Side-chain edits in a minibinder against bacterial single-stranded DNA-binding protein

The site on bacterial single-stranded DNA-binding protein posed a problem of mixed chemistry: its strands display aromatic and aliphatic side chains among charges of both signs, so a binder must cover nonpolar surface while accommodating the polar groups beside it. All structures and binding outcomes below were computed, with no measurements behind them.

Target sequence: MMGVNKVILIGNLGRDPEMRYTPDRVAVCNFSLATGERRKDPSGNWVDHTEWHRIVTFNKTAEFCNSYLKKGRQVYVEGKIRTNKWQDKEGRDRYTTEIVANTIQFVGTKETANAATDAPVQTQAAAGNEVLESLQSADSLEEPSPVETSFDEDDIPF

Starting 64-residue minibinder: QNYDDLTDEEPDMYMAWWNAEELLEENGASPEGMERLIRLFAKNGGKVDEEFFKEVREILEEAQ

Co-folded model of the target and the binder:
Amino acid sequence: MMGVNKVILIGNLGRDPEMRYTPDRVAVCNFSLATGERRKDPSGNWVDHTEWHRIVTFNKTAEFCNSYLKKGRQVYVEGKIRTNKWQDKEGRDRYTTEIVANTIQFVGTKETANAATDAPVQTQAAAGNEVLESLQSADSLEEPSPVETSFDEDDIPF
Amino acid sequence: QNYDDLTDEEPDMYMAWWNAEELLEENGASPEGMERLIRLFAKNGGKVDEEFFKEVREILEEAQ
């Protein structure tokens, strides 16, 4: 195969990962990842755009993700794009593009993830909104609960 | 490096199985139907072919 197939992302999980084992005992873990950017629309105005990515991981990486990642957590991802064919309820062919990830890393430190110490930092700190279970998830800073990020499950197109 | 050891074809295979399982669960497939799907995996190693899609449709129809 000629060419390069490489994806590098930093983003936030849109919901908790889901993990399953295949009948031959391969762990498979899926999650959605949001990346944001500003784009100039056809009228010349700057608008925010969120791109949603399907991330799939296998084996040891899948077990790591299922054990340590939660909705809202910010991660670095390396992987490659694959398109998978399946059939919907009516038997029609459907195609889903996913990122098969071989590297998943937290953005920031474990200490930052456990401590909501954003007062001296500009709240856009590398830790982002991934504060552990976010005691602030009820109130502290920006993340009152693991499910109250700016991304609702309804915002995820898949 | 400790990367996952899958063949080139296995990611596509496992994702197709994931999608089928989700489709069946969303449409109320019985435990017996899901077990038949697992037995098909054991029979053919997870191959995603016409037999696979036919089995998924049959399980789906039984759940309707």
């Amino acid at each position: 195969m000629m060419g390069v197939n490489k994806v590098i992302l930093i983003g936030n999980l849109g919901r908790d990962p889901e993990m399953r084992y295949t009948p031959d005992r391969v762990a498979v873990c899926n999650f959605s990842l949001a990346t944001g950017e500003r784009r100039k629309d056809p009228s010349g105005n700057w608008v925010d755009h969120t791109e949603w990515h399907r991330i799939v991981t296998f084996n040891k990486t899948a077990e790591f993700c299922n054990s340590y990642l939660k909705k809202g957590r910010q991660v670095y991802v390396e992987g490659k794009i694959r398109t998978n064919k399946w059939q919907d309820k009516e038997g029609r062919d459907r195609y889903t593009t996913e990122i098969v990830a071989n590297t998943i890393q937290f953005v920031g430190t474990k200490e930052t993830a456990n401590a909501a110490t954003d007062a001296p930092v500009q709240t856009q700190a590398a830790a982002g909104n991934e504060v552990l279970e976010s005691l602030q998830s009820a109130d502290s800073l920006e993340e009152p609960s693991p499910v109250e990020t700016s991304f609702d499950e309804d915002d995820i197109p898949f | 490096q400790n990367y996952d050891d899958l063949t080139d074809e296995e990611p596509d295979m496992y994702m197709a199985w994931w999608n089928a399982e989700e489709l069946l669960e969303e449409n109320g497939a019985s435990p017996e139907g899901m077990e038949r799907l697992i037995r098909l995996f054991a029979k053919n190693g997870g191959k995603v072919d016409e037999e696979f899609f036919k089995e998924v449709r049959e399980i789906l129809e039984e759940a309707q």

Each round edited the running best, initially the starting design. Residues belong to the binder unless marked as the target's.

Round 1 combined N19H in helix 1 with F53W in helix 3. Both original residues touched target W86, and F53 also met target Q87. The variant's affinity was estimated to be higher than that of the starting design, and both edits were carried forward. H19 additionally reached target T96, while W53 kept the same partners. The larger side chains may have covered this aromatic patch better, although neither edit was tested alone.

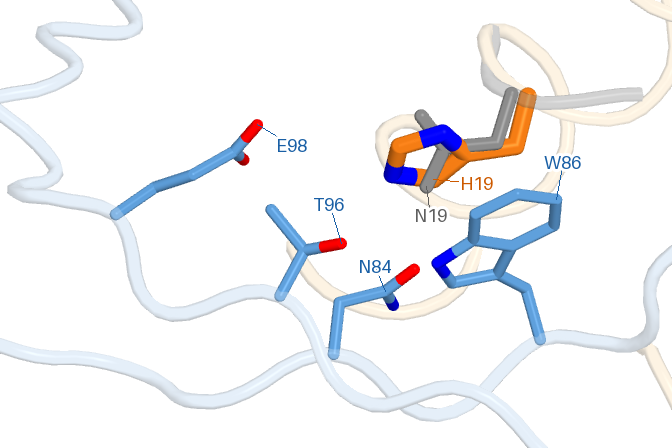
N19H beside target N84, W86, T96 and E98, with the old side chain gray, the new one orange and target residues blue. Here and below, any dashes link polar atoms that lie close in one sampled model; a bond that most other predictions lack is treated as absent in the text.

Round 2 made H19Q, E50L, W53S and R57N. H19 and W53 had flanked target W86, while E50 and R57 in helix 3 hydrogen-bonded to target Q87. The variant seemed, in the prediction, to bind far less strongly than the running best. It could not be placed reliably, perhaps because two rings and two hydrogen bonds were disturbed together.

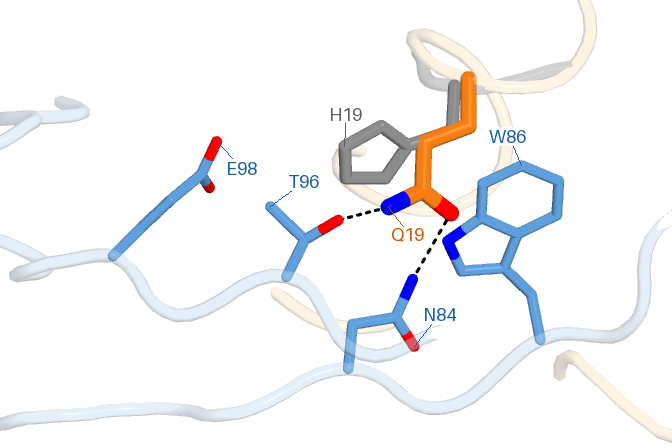
H19Q with target N84, W86, T96 and E98.

Round 3 paired M15R in helix 1 with A42L in helix 2. M15 had rested against target V56, N84 and E98, whereas A42 had no stable partner. Here the edits sharply lowered predicted binding. R15 formed a salt bridge with target E98 and L42 reached target P23 and D24, but the binder shifted and lost contacts at P11, D12 and Y14, suggesting poor accommodation of the new side chains.

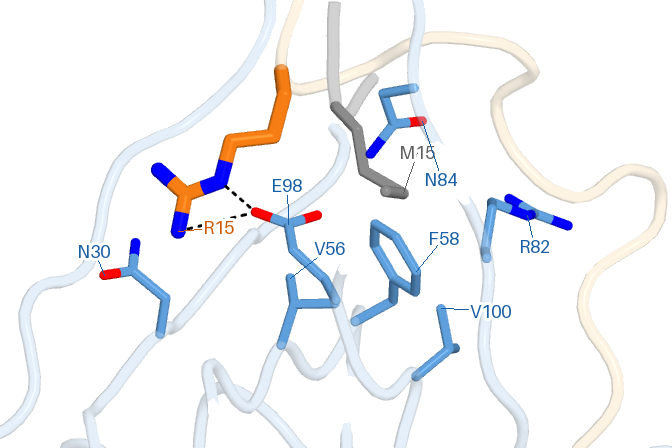
M15R amid target N30, V56, N84 and E98.

Round 4 introduced E9D, Y14H, E22V and R57F. In helix 1, E9 had grazed target R82, Y14 had lain against target T22, D24, V26 and F58, and E22 had faced the like-charged target E18; R57 bonded to target Q87. This sequence was modelled to bind much more loosely. The binder shifted, H14 kept a hydrogen bond to target D24 but lost its packing there, and F57 met target G91 instead. These losses may have outweighed any relief of repulsion.

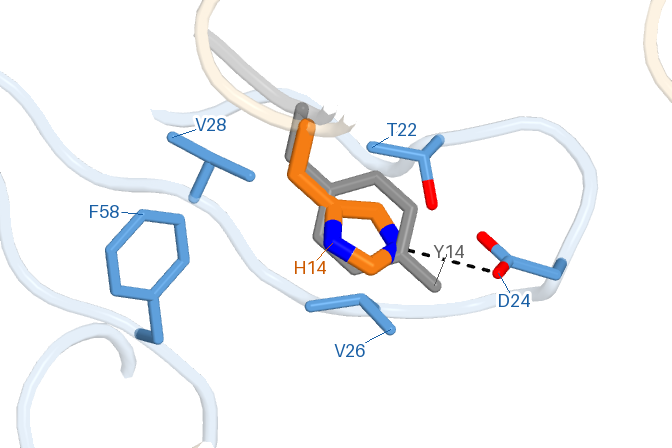
Y14H with target T22, D24, V26 and F58.

Round 5 combined P11I, M15R, A42L and E50D. P11 in helix 1 had touched target F58 and R82, M15 and A42 sat as before, and E50 bonded to target Q87. Predicted affinity relative to the running best rose, and all four edits were kept. I11 covered target F58 and V100. R15 lay along target V56, F58 and N84, with a hydrogen bond to target N30 and a salt bridge to target E98. L42 met target P23 and D24, and D50 made no lasting contact. Only P11I and E50D distinguished this variant from round 3; plausibly, replacing proline improved helix geometry and nonpolar packing enough to seat the arginine.

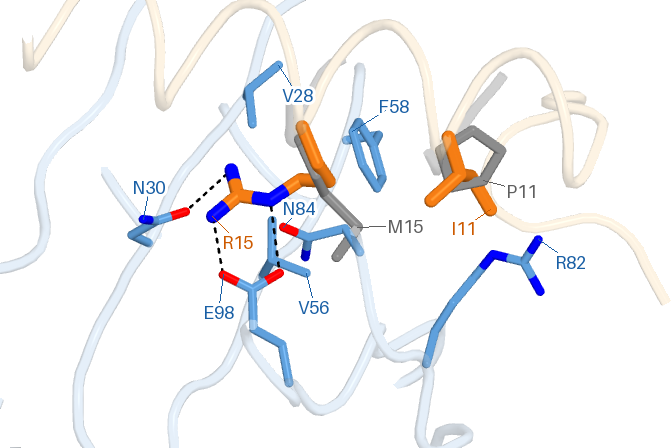
M15R and P11I with target N30, V56, F58 and E98.

Round 6 made D4E and M13N. D4, in the N-terminal loop, had touched target F58 and hydrogen-bonded to target N59 and T61, while M13 brushed target D24. Judged against the running best, the edits conferred no appreciable change in predicted binding and were not kept. Neither new residue held a contact, suggesting that the D4 bonds were dispensable.

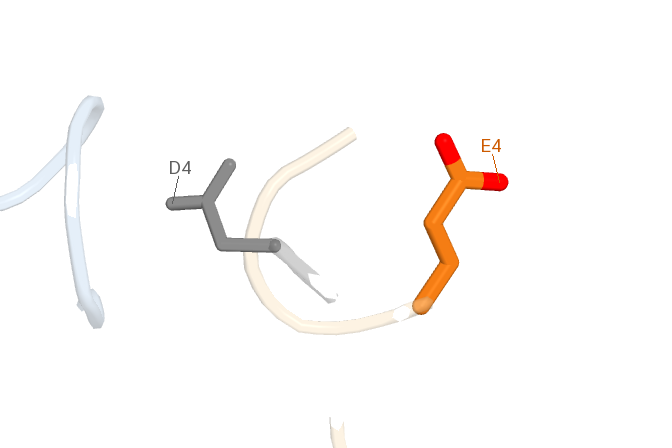
D4E, with the old binder overlaid on the new pose and no target residue near enough to draw.

Round 7 tested D12N and L23I in helix 1, where D12 had formed a salt bridge with target R82 and L23 had touched target W86 and D88. Affinity was estimated to be close to that of the running best, which was retained. N12 hydrogen-bonded to target R82 and I23 added target K89, so a neutral polar partner apparently sufficed at position 12.

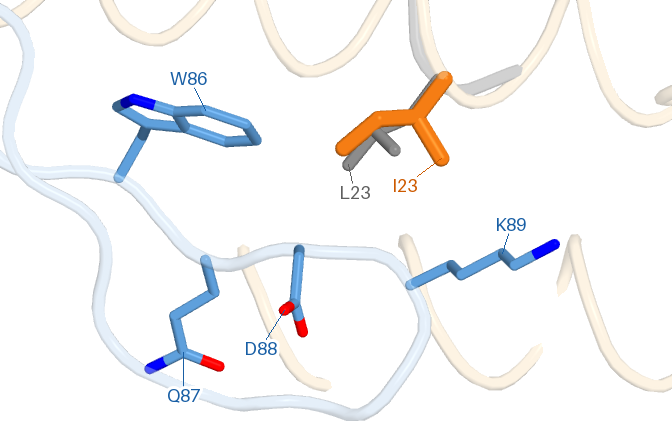
L23I with target W86, Q87, D88 and K89.

Round 8 paired D4Q, at the loop contact with target N59 and T61, with L60F, in helix 3 against target K89. In the model, the variant seemed to bind about as strongly as the running best and was not adopted. Q4 only skimmed target N102 and F60 stayed against target K89, implying tolerance at both positions.

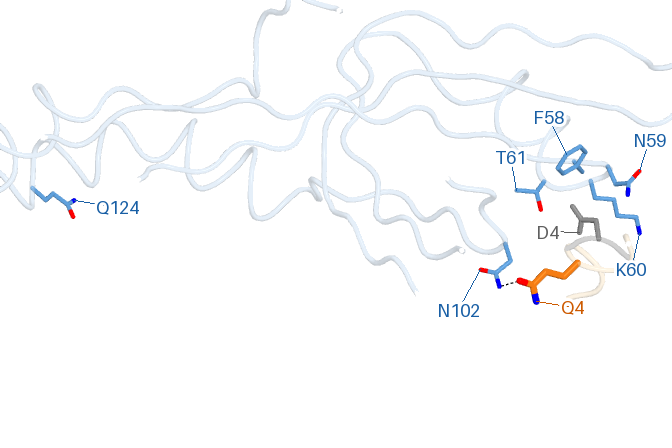
D4Q with target F58, N59, T61 and N102.

Round 9 made Y14R and N27M. Y14 had nestled against target T22, D24 and V26, hydrogen-bonding to the aspartate, while N27 scarcely reached target K89. The edits greatly lowered computed binding, and no dependable placement emerged. Loss of the tyrosine ring was the likelier cause, since flexible, charged arginine would reproduce its fit poorly.

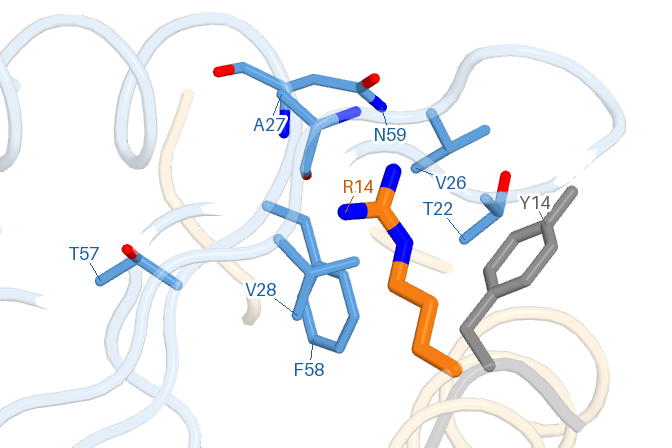
Y14R overlaid on the earlier design's pose, with target T22, V26, V28 and F58.

Round 10 introduced D8E, W17L, H19M and R57Q. In helix 1, D8 had paired with target K80 and R82, W17 had covered target T22 and P23, and H19 had hydrogen-bonded to target N84; R57 bonded to target Q87. The sequence was predicted to bind far more loosely. E8 kept both salt bridges, but L17 lost contact, M19 packed without the hydrogen bond, and Q57 left target Q87. Lost ring packing and polar bonds probably shared responsibility.

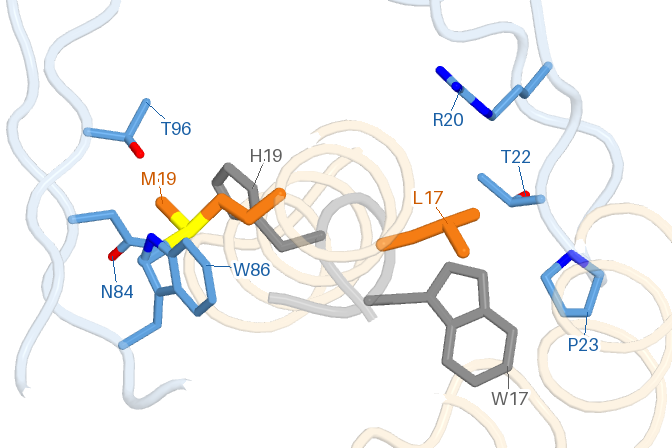
H19M and W17L with target T22, P23, N84 and W86.

Round 11 combined D4N, D12N, R15E and E21R. D4 had bonded to target N59 and T61, and the others had formed salt bridges with target R82, E98 and R20, respectively. Expected affinity fell. N4 made only marginal contact and N12 kept a hydrogen bond, while E15 and R21 faced like charges at target E98 and R20. Because positions 4 and 12 had tolerated edits, the charge reversals were the probable cause.

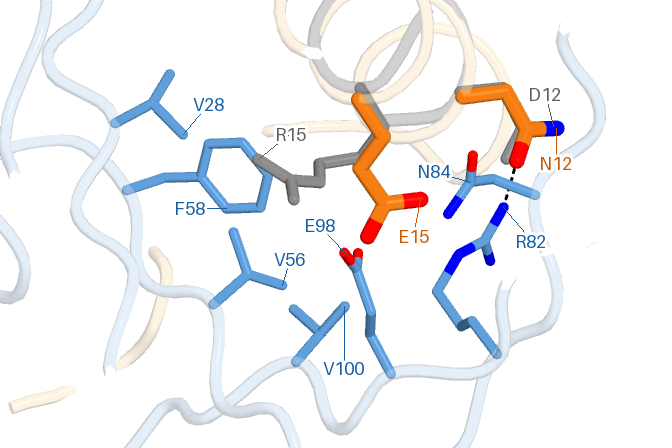
R15E and D12N with target R82, N84 and E98.

Round 12 made Y3H, E25W, F41I and L42I. Loop residue Y3 had touched target K80, V100, A101 and N102, E25 had paired with target R20, and F41 and L42 had covered target P23. Judged against the running best, the edits conferred diminished binding in the prediction. H3 and W25 held no contacts, and both isoleucines kept target P23, though position 42 lost target D24. Several small losses may have accumulated.

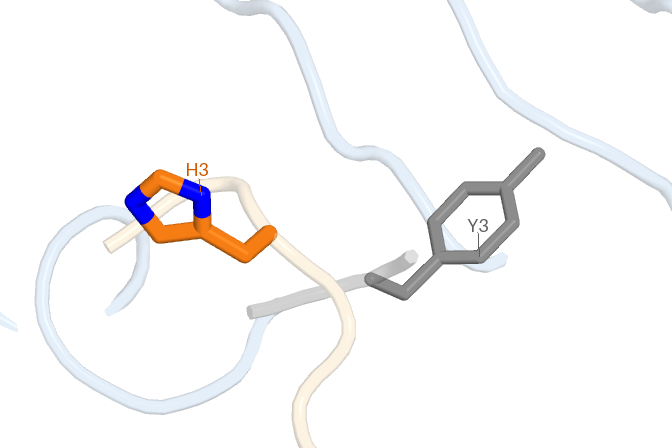
Y3H, with the old binder overlaid on the new pose and no target residue within drawing range.

Round 13 paired Y14E with L42W, at two positions that had both contacted target D24. Affinity was estimated to be far lower than that of the running best, and the complex could not be modelled with confidence. Glutamate removed the ring and may have repelled target D24, although the bulk of W42 could also have interfered.

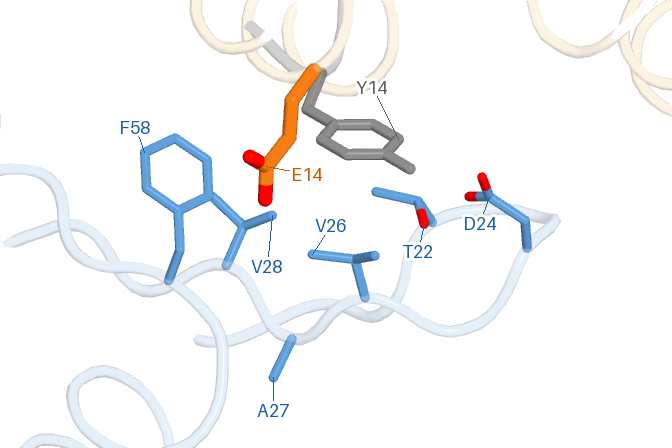
Y14E overlaid on the earlier design's pose, with target T22, D24, V26 and F58.

Round 14 tested N2L and W18Q. Loop residue N2 had no regular partner, whereas W18 in helix 1 spanned target E18, R20, V28 and N30. The modelled variant seemed to bind about as strongly as the running best and was not kept. L2 remained free, Q18 touched target R20 and hydrogen-bonded to target N30, and E22 gained a salt bridge with target R20. Polar contacts may have compensated for the ring.

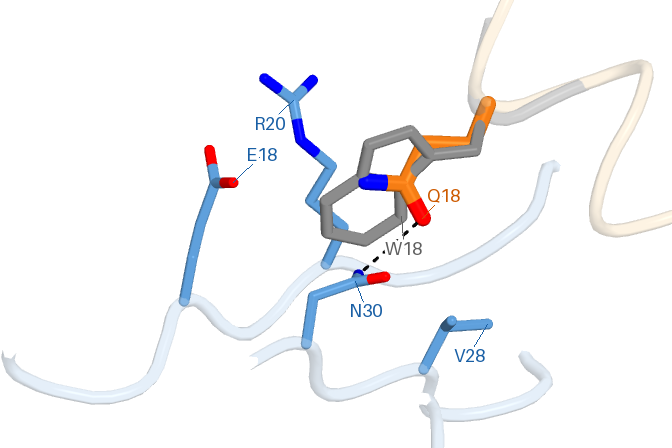
W18Q with target E18, R20, V28 and N30.

Round 15 made Y3N and E25D, replacing the ring beside target V100 and an acid paired with target R20. The edits kept predicted binding steady and were not carried forward. N3 hydrogen-bonded to the backbone of target F58 and A101. D25 lost the salt bridge, but E22 formed one with target R20, which probably helped balance the exchange.

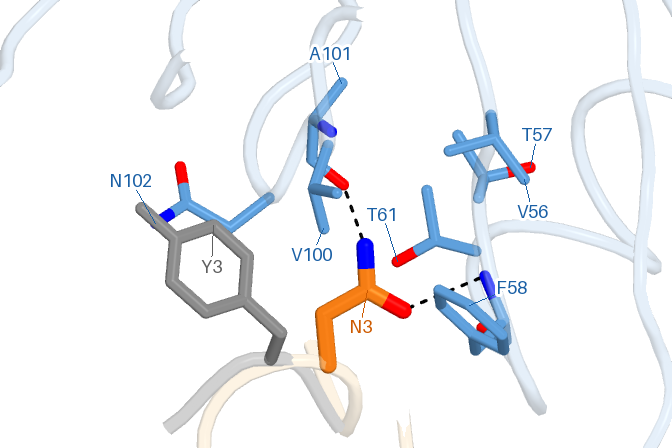
Y3N with target F58, V100, A101 and N102.

Round 16 combined R15D, L23P, F41I and L60F, at positions that had contacted target E98, W86, P23 and K89, respectively. This sequence was computed to bind much more loosely, without a trustworthy pose. An acid facing target E98 and a proline within helix 1 were both plausible causes.

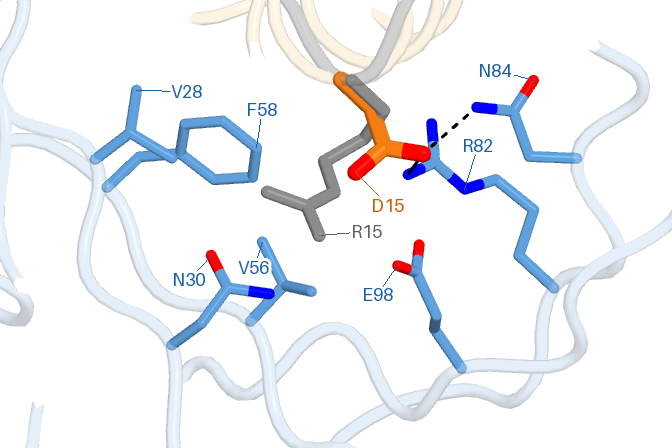
R15D with target N30, V56, F58 and E98.

Round 17 paired E21P with L23I. E21 had formed a salt bridge with target R20, and L23 had touched target W86 and D88. Predicted affinity fell steeply. P21 made no stable contact, I23 kept target W86, and R15 lost target N30, F58 and N84. Since L23I had been tolerated in round 7, the proline was probably responsible, removing a charge pair and distorting the main binding helix.

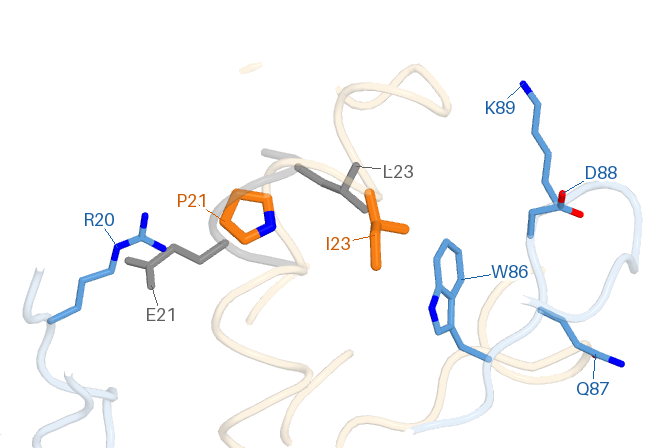
L23I and E21P with target R20, W86, D88 and K89.

The best design overall came from round 5 and carried P11I, M15R, N19H, A42L, E50D and F53W. It was predicted to bind far better than the start, with a confidently modelled interface.

Final sequence: QNYDDLTDEEIDMYRAWWHAEELLEENGASPEGMERLIRLFLKNGGKVDDEFWKEVREILEEAQ

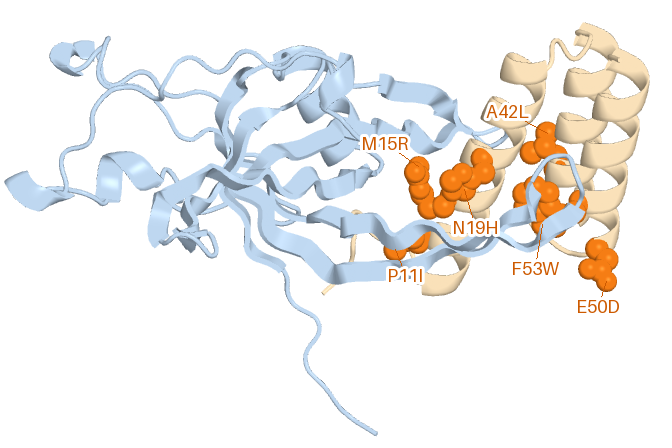
The final complex, with the target pale blue, the binder pale orange and side chains that differ from the start as orange spheres.

The predictions favored an unbroken helix 1 laid across the target's strands. Its preferred side chains were aliphatic I11 on target F58 and V100, aromatic Y14 and W17 around target T22, and a hydrogen-bonding ring, H19, beside target N84 and W86. Large nonpolar residues supported it, with F41 and L42 at target P23 and W53 at target W86. Most of these preferences were inferred from grouped edits.

The favored charges were complementary: acids at positions 8 and 21 faced target K80, R82 and R20, and arginine at 15 faced target E98, although it appeared in an improved design only alongside P11I and E50D. Positions 3, 4, 12, 18, 25 and 60 accepted at least some substitutions. The predictions disfavored variants that replaced Y14, put an acid at 15 or a base at 21, stripped the rings around target W86, or introduced proline into helix 1.